The target was a DUF1488 domain-containing protein from Janthinobacterium.

Target sequence: MPYEILRDSIALEQAGDAIRFHLSVFGVEKTCRITVTALRSLDQGQGGDLLVIFDTHRLRIGQRAFSYLSRDLLVSGVVLRALDF

Starting binder sequence: DEEEFSEEEIPEELRFMRGFVRYRIEEIREADPEEAAELGRQIYRLTRTYERLEKQAPDEDLQELAAEVDELLAELMRVYERRQQ

The predicted pose of the binder on its target:
Amino acid sequence: MPYEILRDSIALEQAGDAIRFHLSVFGVEKTCRITVTALRSLDQGQGGDLLVIFDTHRLRIGQRAFSYLSRDLLVSGVVLRALDF
Amino acid sequence: DEEEFSEEEIPEELRFMRGFVRYRIEEIREADPEEAAELGRQIYRLTRTYERLEKQAPDEDLQELAAEVDELLAELMRVYERRQQ
Repeated sequence: MPYEILRDSIALEQAGDAIRFHLSVFGVEKTCRITVTALRSLDQGQGGDLLVIFDTHRLRIGQRAFSYLSRDLLVSGVVLRALDF
Repeated sequence: DEEEFSEEEIPEELRFMRGFVRYRIEEIREADPEEAAELGRQIYRLTRTYERLEKQAPDEDLQELAAEVDELLAELMRVYERRQQ
């Protein structure tokens, strides 16, 4: 795969509204975020721990972040929302 | 980053574009023909992004990296055009 989520970069943001992570792509780190709403949608609303949900869907989250970057290289920050899944 | 790149972002974005264009060259050689029109639009966007980065590259080292990206974009266009035959 041309990308990898850096596991040490995964953190719930202070506002509690997103998880921030870094995607390593072609030797370059890109900062990404996935909203709580998107995580809840991936978990189908079951109410699990957000970091557990992230880890469960880590491969899908990474793929969508890469696809987002592939469509718009100028995005100064990838924010994955529920509509991106 | 909407239209402008900060001085710190330019080297990172050029390195990212170099890796991404190399990846696309290899992907197009094995790609499904149905993605050809999408690839043409992507090449146009990549070229626009490159032009903005190249104009903002402040020094000789970055201009050398930009020249490498330009050559890769030219190669991507040639591979794309061969697939359209």

All structures and binding effects described here were predicted by computation, not measured in the laboratory.

## Candidate 1

The model suggested that Asp1Asn, Arg41Glu, Gln42His and Thr49Ala together raised affinity. In the binder's second helix, His42 kept the hydrogen bond to the backbone of target Ser70, and Ala49 still lay against target Leu74. Binder Glu13 and Leu53 gained contact with Leu74, and Arg45 with target Arg71. Asn1 only grazed the target, and Glu41 made no stable contact. Closer packing may explain the gain, although no replacement was isolated. This candidate became the parent, the design on which further replacements were made.

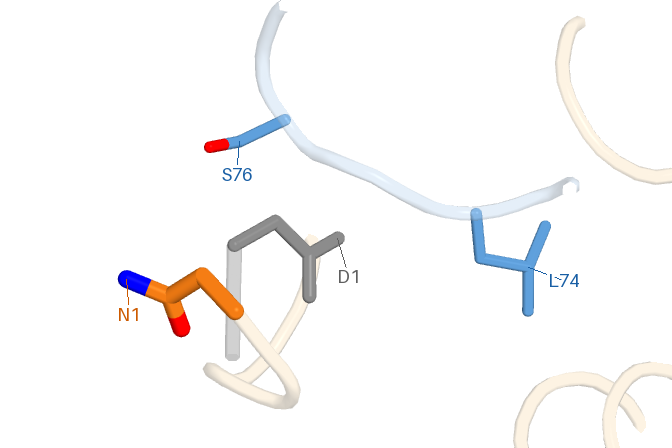
Asp1Asn near target Leu74 and Ser76, with the old side chain gray, the new one orange and target residues blue. In every panel, a dashed line is a polar contact in that particular model; the text follows the consensus of the predictions, so the two can differ.

## Candidate 2

With Phe16Leu, Arg24Tyr and Leu53Gln in place, the binder was predicted to roughly match the parent, which was retained. In the first helix, Phe16 had spanned target Val25, Phe26, Val28, Lys30, Leu69 and Leu73, whereas the smaller leucine reached only the valines. Gln53 lost target Leu74, binder Glu13 lost its salt bridge to Lys30, and position 24 remained peripheral. The contacts did not explain why these losses cost so little.

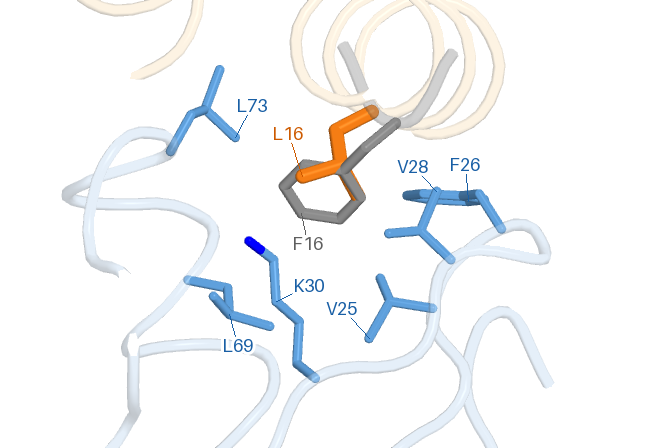
Phe16Leu with target Val25, Phe26, Val28, Lys30, Leu69 and Leu73.

## Candidate 3

Replacing three binder residues, as Glu12Ala, Leu73Val and Arg78Ala, raised predicted affinity. The contacts offered no clear reason: Ala12 touched target Val28 less than glutamate had, binder Glu13 left target Leu74, and the third-helix positions had no stable target contact. Alanine's preference for helices may have helped. All three replacements were carried forward.

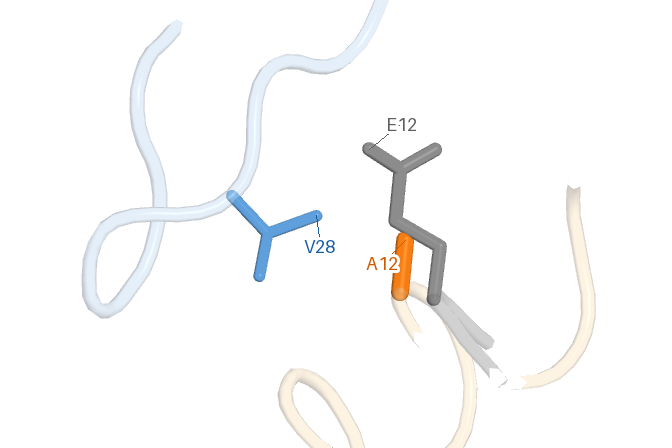
Glu12Ala beside target Val28.

## Candidate 4

Computed against the parent, Phe5Met, Arg24Ile and His42Glu were strongly unfavorable for binding. No reliable complex was obtained. In the parent, Phe5 in the binder's N-terminal loop had rested on target Leu74, His42 had lain against target Arg71, and Arg24 had brushed target Ser70. Losing the two rings may have removed useful packing surface.

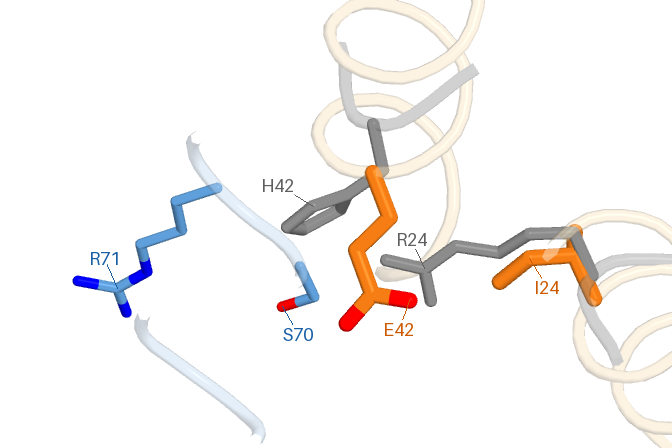
His42Glu and Arg24Ile near target Ser70 and Arg71.

## Candidate 5

The model suggested that Arg15Ile, Phe16Trp, Arg45Glu and Leu46Phe left affinity far lower, with no dependable binding arrangement. Phe16 had fitted between the target's Val25–Lys30 segment and Leu73, while the other three residues had made only light contacts. Larger aromatic side chains at 16 and 46 may have crowded target Leu73 from both helices.

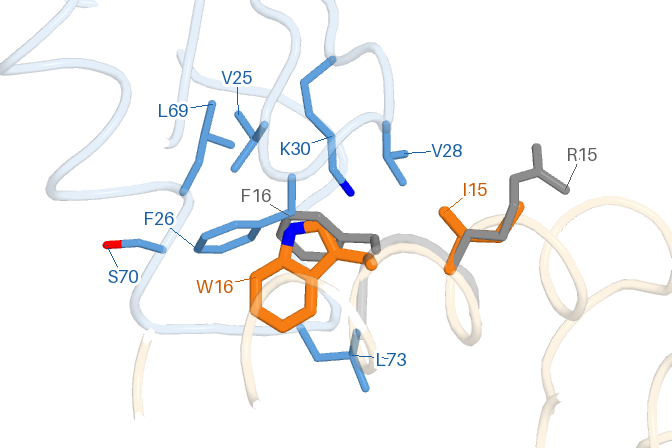
Phe16Trp and Arg15Ile with target Val25, Phe26, Val28, Lys30 and Leu73.

## Candidate 6

With Gly19Phe, Arg24Ser and Ala49Leu in place, the binder was predicted to fall far short of the parent. Its placement became uncertain. Gly19 had skimmed target Phe26, and Ala49 had sat against target Leu73 and Leu74, so either site may have lacked room for a bulky side chain.

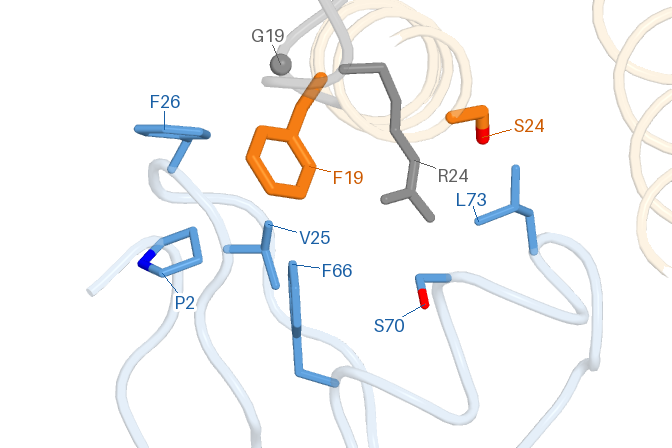
Gly19Phe and Arg24Ser near target Pro2, Phe26, Phe66 and Ser70.

## Candidate 7

Glu13Asp, Phe16Leu and Phe20Gln sharply lowered predicted affinity, and no credible complex emerged. Phe20 had covered target Phe26, Phe66, Leu69, Ser70 and Leu73, a largely nonpolar patch ill suited to glutamine. The shorter Asp13 might also have struggled to reach target Lys30. Phe16Leu had been tolerated in candidate 2, which made the other replacements likelier causes.

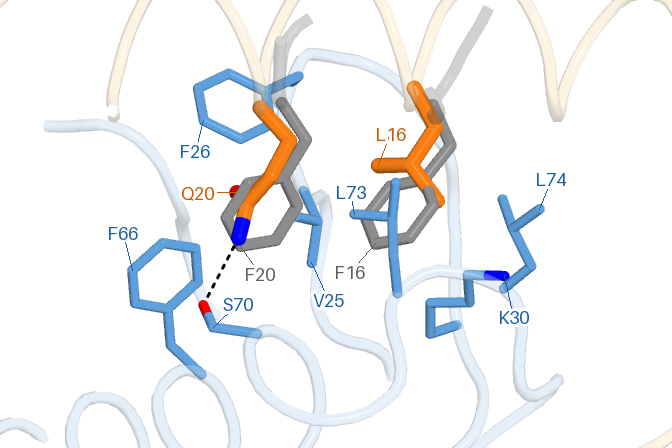
Phe16Leu and Phe20Gln with target Val25, Phe26, Phe66, Ser70 and Leu73.

## Candidate 8

Computed against the parent, Arg45Phe and Arg52Ile were favorable for binding. Arg45 had only grazed target Arg71 and Leu73, whereas Phe45 settled against Arg71. Ile52 preserved the contact with target Leu74 through a wholly nonpolar side chain. The pair plausibly removed like-charge repulsion near Arg71 and matched the leucine better. This candidate became the parent.

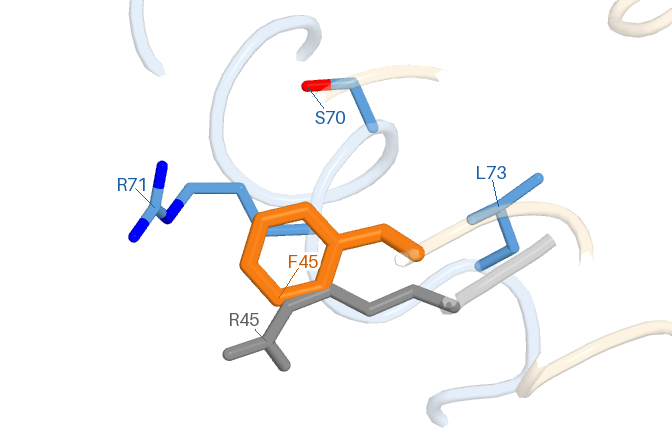
Arg45Phe beside target Ser70, Arg71 and Leu73.

## Candidate 9

The model suggested that Glu13Asn, Phe45His and Leu46Arg left affinity much lower. The salt bridge from position 13 to target Lys30 became a hydrogen bond, His45 lost target Arg71, and Arg46 lost target Leu73. Binder Phe20 and Ile52 also parted from target Leu69 and Leu74, respectively. Polar side chains in the second helix apparently loosened the surrounding packing.

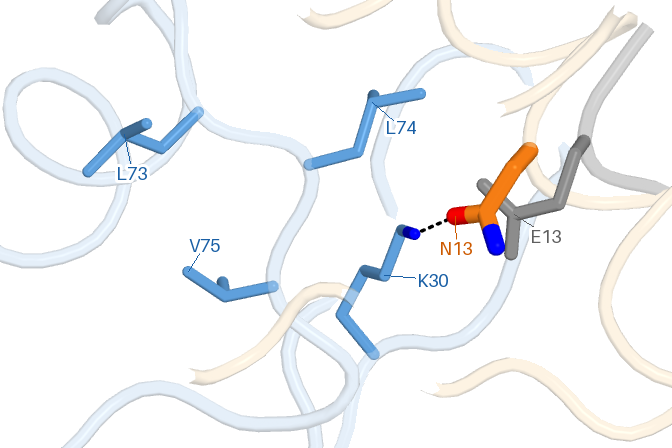
Glu13Asn near target Lys30, Leu73, Leu74 and Val75.

## Candidate 10

With Ala49Tyr and Leu53Tyr in place, the binder was predicted to perform far worse and could not be placed reliably. Ala49 had fitted against target Leu73 and Leu74, with Leu53 at the edge of Leu74. Tyrosines one helical turn apart were probably too large for this close approach.

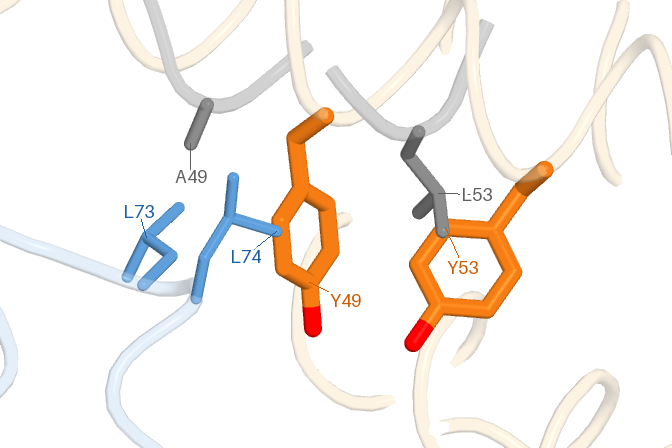
Ala49Tyr and Leu53Tyr beside target Leu73 and Leu74.

## Candidate 11

Ala12Pro, Phe16Leu, Gly19Glu and Phe45Leu greatly reduced predicted affinity, leaving the complex poorly defined. Proline could have distorted the first helix near target Val28, and Glu19 would have put a charge beside target Phe26. The leucines also removed the rings that had met target Leu73 and Arg71. These effects could not be separated.

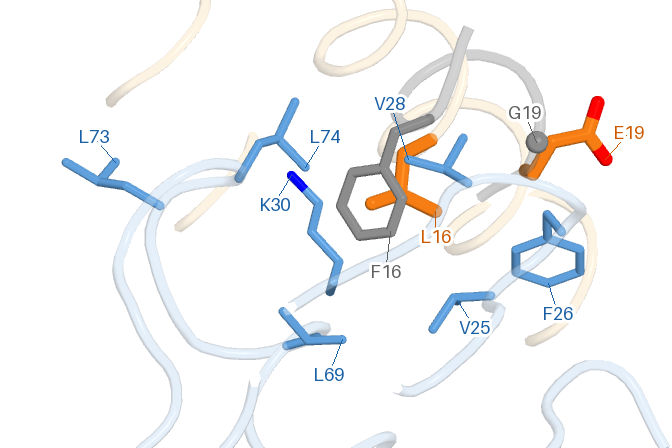
Phe16Leu and Gly19Glu with target Val25, Phe26, Val28, Lys30 and Leu73.

## Candidate 12

Computed against the parent, Ala12Ser, Glu41Asp and Leu46Lys were markedly unfavorable for binding. Ser12 made fuller contact with target Val28, but the shorter Asp41 lost the salt bridge that Glu41 had by then formed with target Arg71. Lys46 left target Leu73, and binder Phe20 lost target Phe66 and Leu69. Both side-chain reach and nonpolar character seemed to matter here.

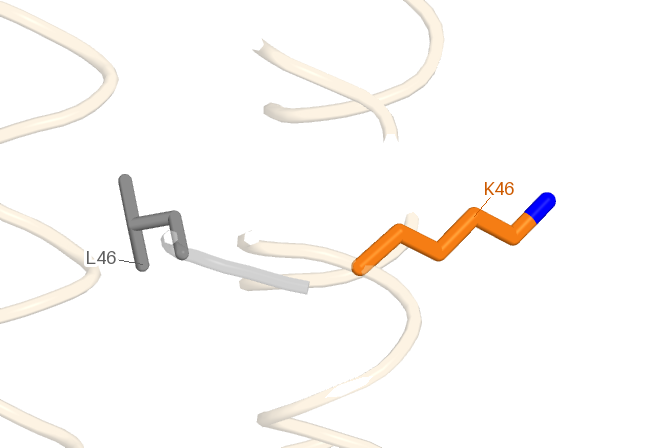
Leu46Lys, with the old binder laid onto the new pose and no target residue near enough to be drawn.

## Candidate 13

The model suggested that Glu3Ser, Phe5Asn, Glu41Tyr and Phe45Ser left affinity far lower, and it found no convincing complex. Glu3 had been marginal, but Phe5 had covered target Leu74, while Glu41 and Phe45 had held target Arg71 by charge and packing. The new side chains were unlikely to reproduce those interactions.

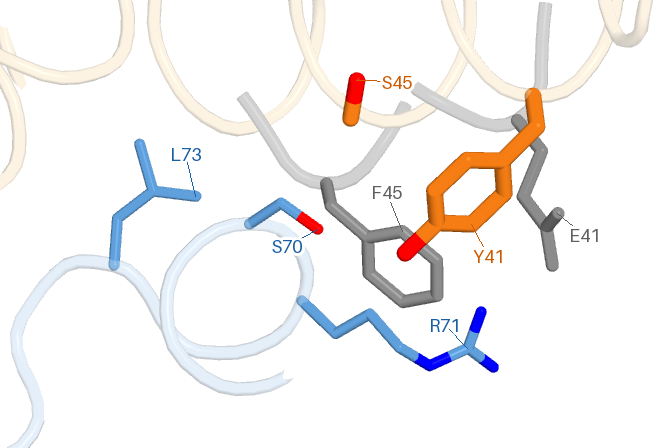
Glu41Tyr and Phe45Ser, laid onto the parent's pose, near target Ser70, Arg71 and Leu73.

## Candidate 14

With Glu3Leu, Ala12Ile, Arg24Gln and Leu46Met in place, the binder was predicted to trail the parent by a wide margin, with no trustworthy pose. Only Leu46 had made substantial contact, with target Leu73. Flexible methionine may have fitted less well, or β-branched Ile12 may have disturbed the first helix, but the contacts did not settle the cause.

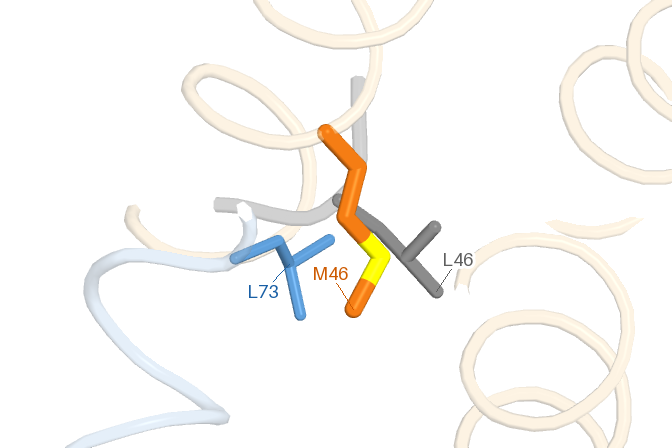
Leu46Met beside target Leu73.

## Candidate 15

Glu41Ser, Leu46Arg and Leu53Ile lowered predicted affinity severely, and the binding arrangement was unresolved. Serine could not preserve the salt bridge to target Arg71, and Arg46 again put a charge where leucine had met target Leu73. Ile53, at the margin of target Leu74, was the most conservative change.

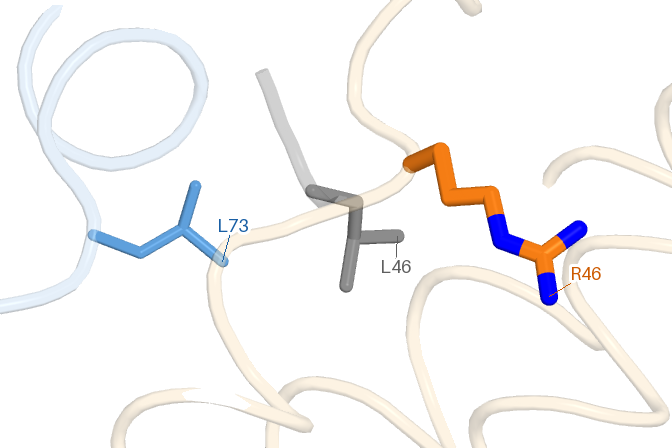
Leu46Arg, laid onto the parent's pose, beside target Leu73.

## Candidate 16

Computed against the parent, Glu27Gln, Tyr44Gln and Leu53Val were favorable for binding. Val53 rested against target Leu74, which leucine had only brushed, although binder Phe20 lost target Leu69. Positions 27 and 44 had no stable target contact before or after. The compact valine may have fitted better, but its effect was not isolated. All three replacements entered the new parent.

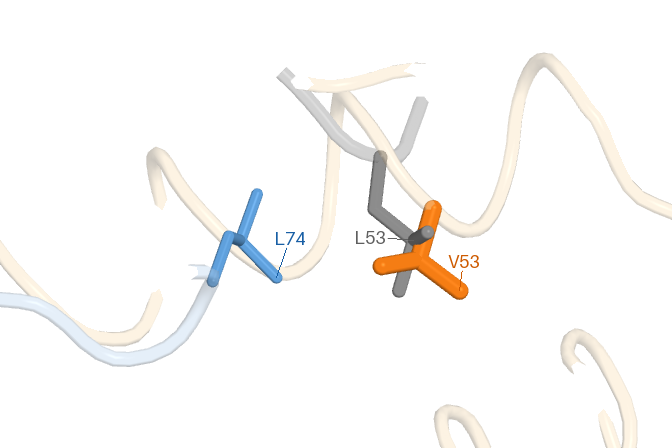
Leu53Val beside target Leu74.

## Candidate 17

The model suggested that Glu2His, Glu13Asn, Arg15Gln and Phe45Tyr left affinity much lower. Tyr45 moved from target Arg71 to lie against Asp72 and Leu73, hydrogen-bonding to Asp72 and the Leu73 backbone. Gln15 and binder Phe16 gained contact with target Val28 and Phe26, respectively, while His2 stayed clear. However, Asn13 traded target Lys30 for Leu74, and binder Glu41 lost Arg71. The new contacts apparently did not compensate for the lost salt bridges.

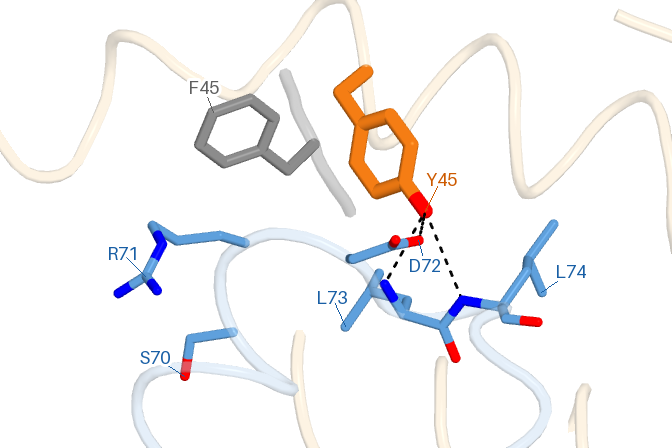
Phe45Tyr with target Ser70, Arg71, Asp72, Leu73 and Leu74.

## Candidate 18

With Glu13Asn and Arg24Phe in place, the binder was predicted to bind far more weakly than the parent. Asn13 again abandoned target Lys30 for Leu74, and binder Met17 lost target Leu73. Phe24 still only skimmed target Ser70. Extra contacts from binder Phe16 and Phe20 to target Leu69, and from Phe20 to Val25, suggested a shifted first helix rather than a better fit.

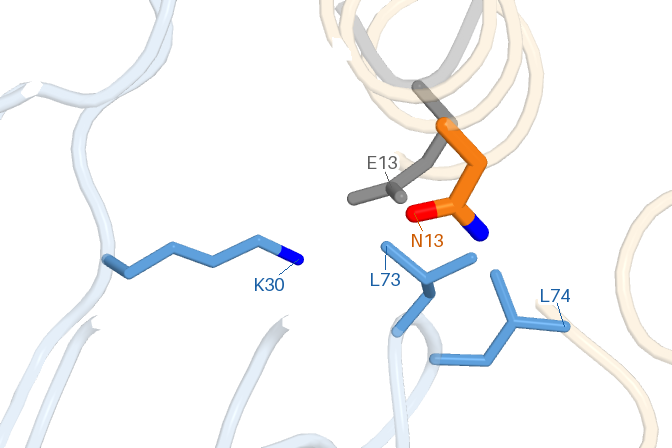
Glu13Asn near target Lys30, Leu73 and Leu74.

## Candidate 19

Glu13Asn and Arg15Leu lowered predicted affinity, though less severely. Leu15 remained at the edge of target Val28, and binder Phe16 gained target Phe26, but the Lys30 salt bridge and the contact between binder Met17 and target Leu73 were again lost. The recurring losses implicated Asn13, although it was never tested alone and candidate 2 had lost the same bridge at little cost.

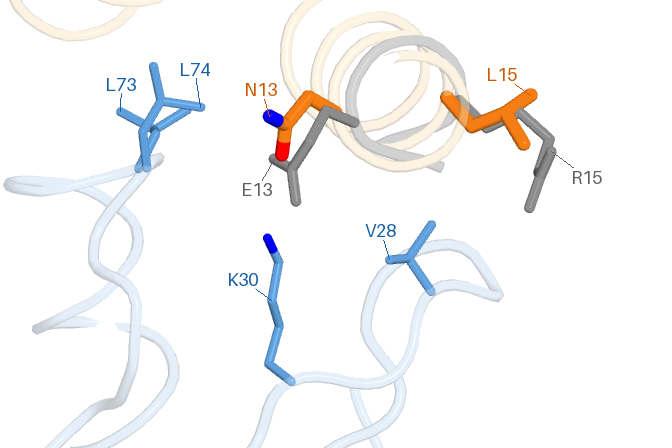
Glu13Asn and Arg15Leu with target Val28, Lys30, Leu73 and Leu74.

## The resulting design

Candidate 16 was the best design overall. It combined the replacements of candidates 1, 3, 8 and 16, formed a confidently modelled interface, and was predicted to bind far better than the starting design.

Final binder sequence: NEEEFSEEEIPAELRFMRGFVRYRIEQIREADPEEAAELGEHIQFLTRAYEIVEKQAPDEDLQELAAEVDELVAELMAVYERRQQ

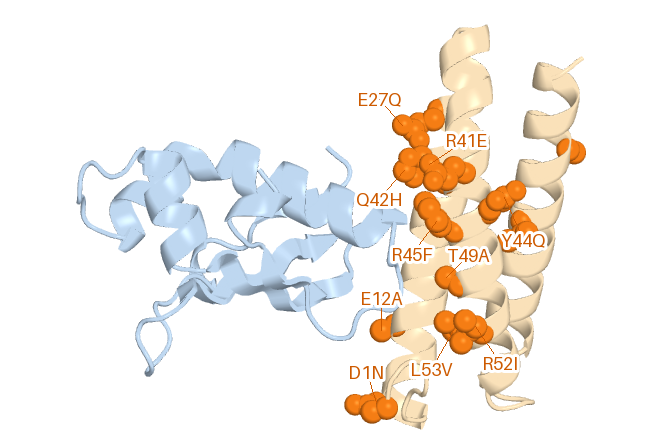
The whole final complex, with the target pale blue, the binder pale orange and side chains that differ from the start as orange spheres.

## What the predictions favored

The predictions favored nonpolar packing from two binder helices, flanked by salt bridges. In the first helix, Phe20 and Tyr23 covered target Phe26 and Phe66, while Phe16 and Met17 met target Leu73. Leucine was tolerated at 16 in one combination. Around the target's Leu73–Leu74 loop, the preferred residues were Phe5, Leu46, a small Ala49, Ile52 and Val53. Target Arg71 was best matched by the rings of His42 and Phe45 together with Glu41, and target Lys30 by Glu13.

Because replacements always came in groups, these preferences remained inferences. The predictions argued against bulk at 19 and 49, polar side chains at 20, shortening or neutralizing the glutamates at 13 and 41, and exchanging Phe45 or Leu46, especially for a charged residue.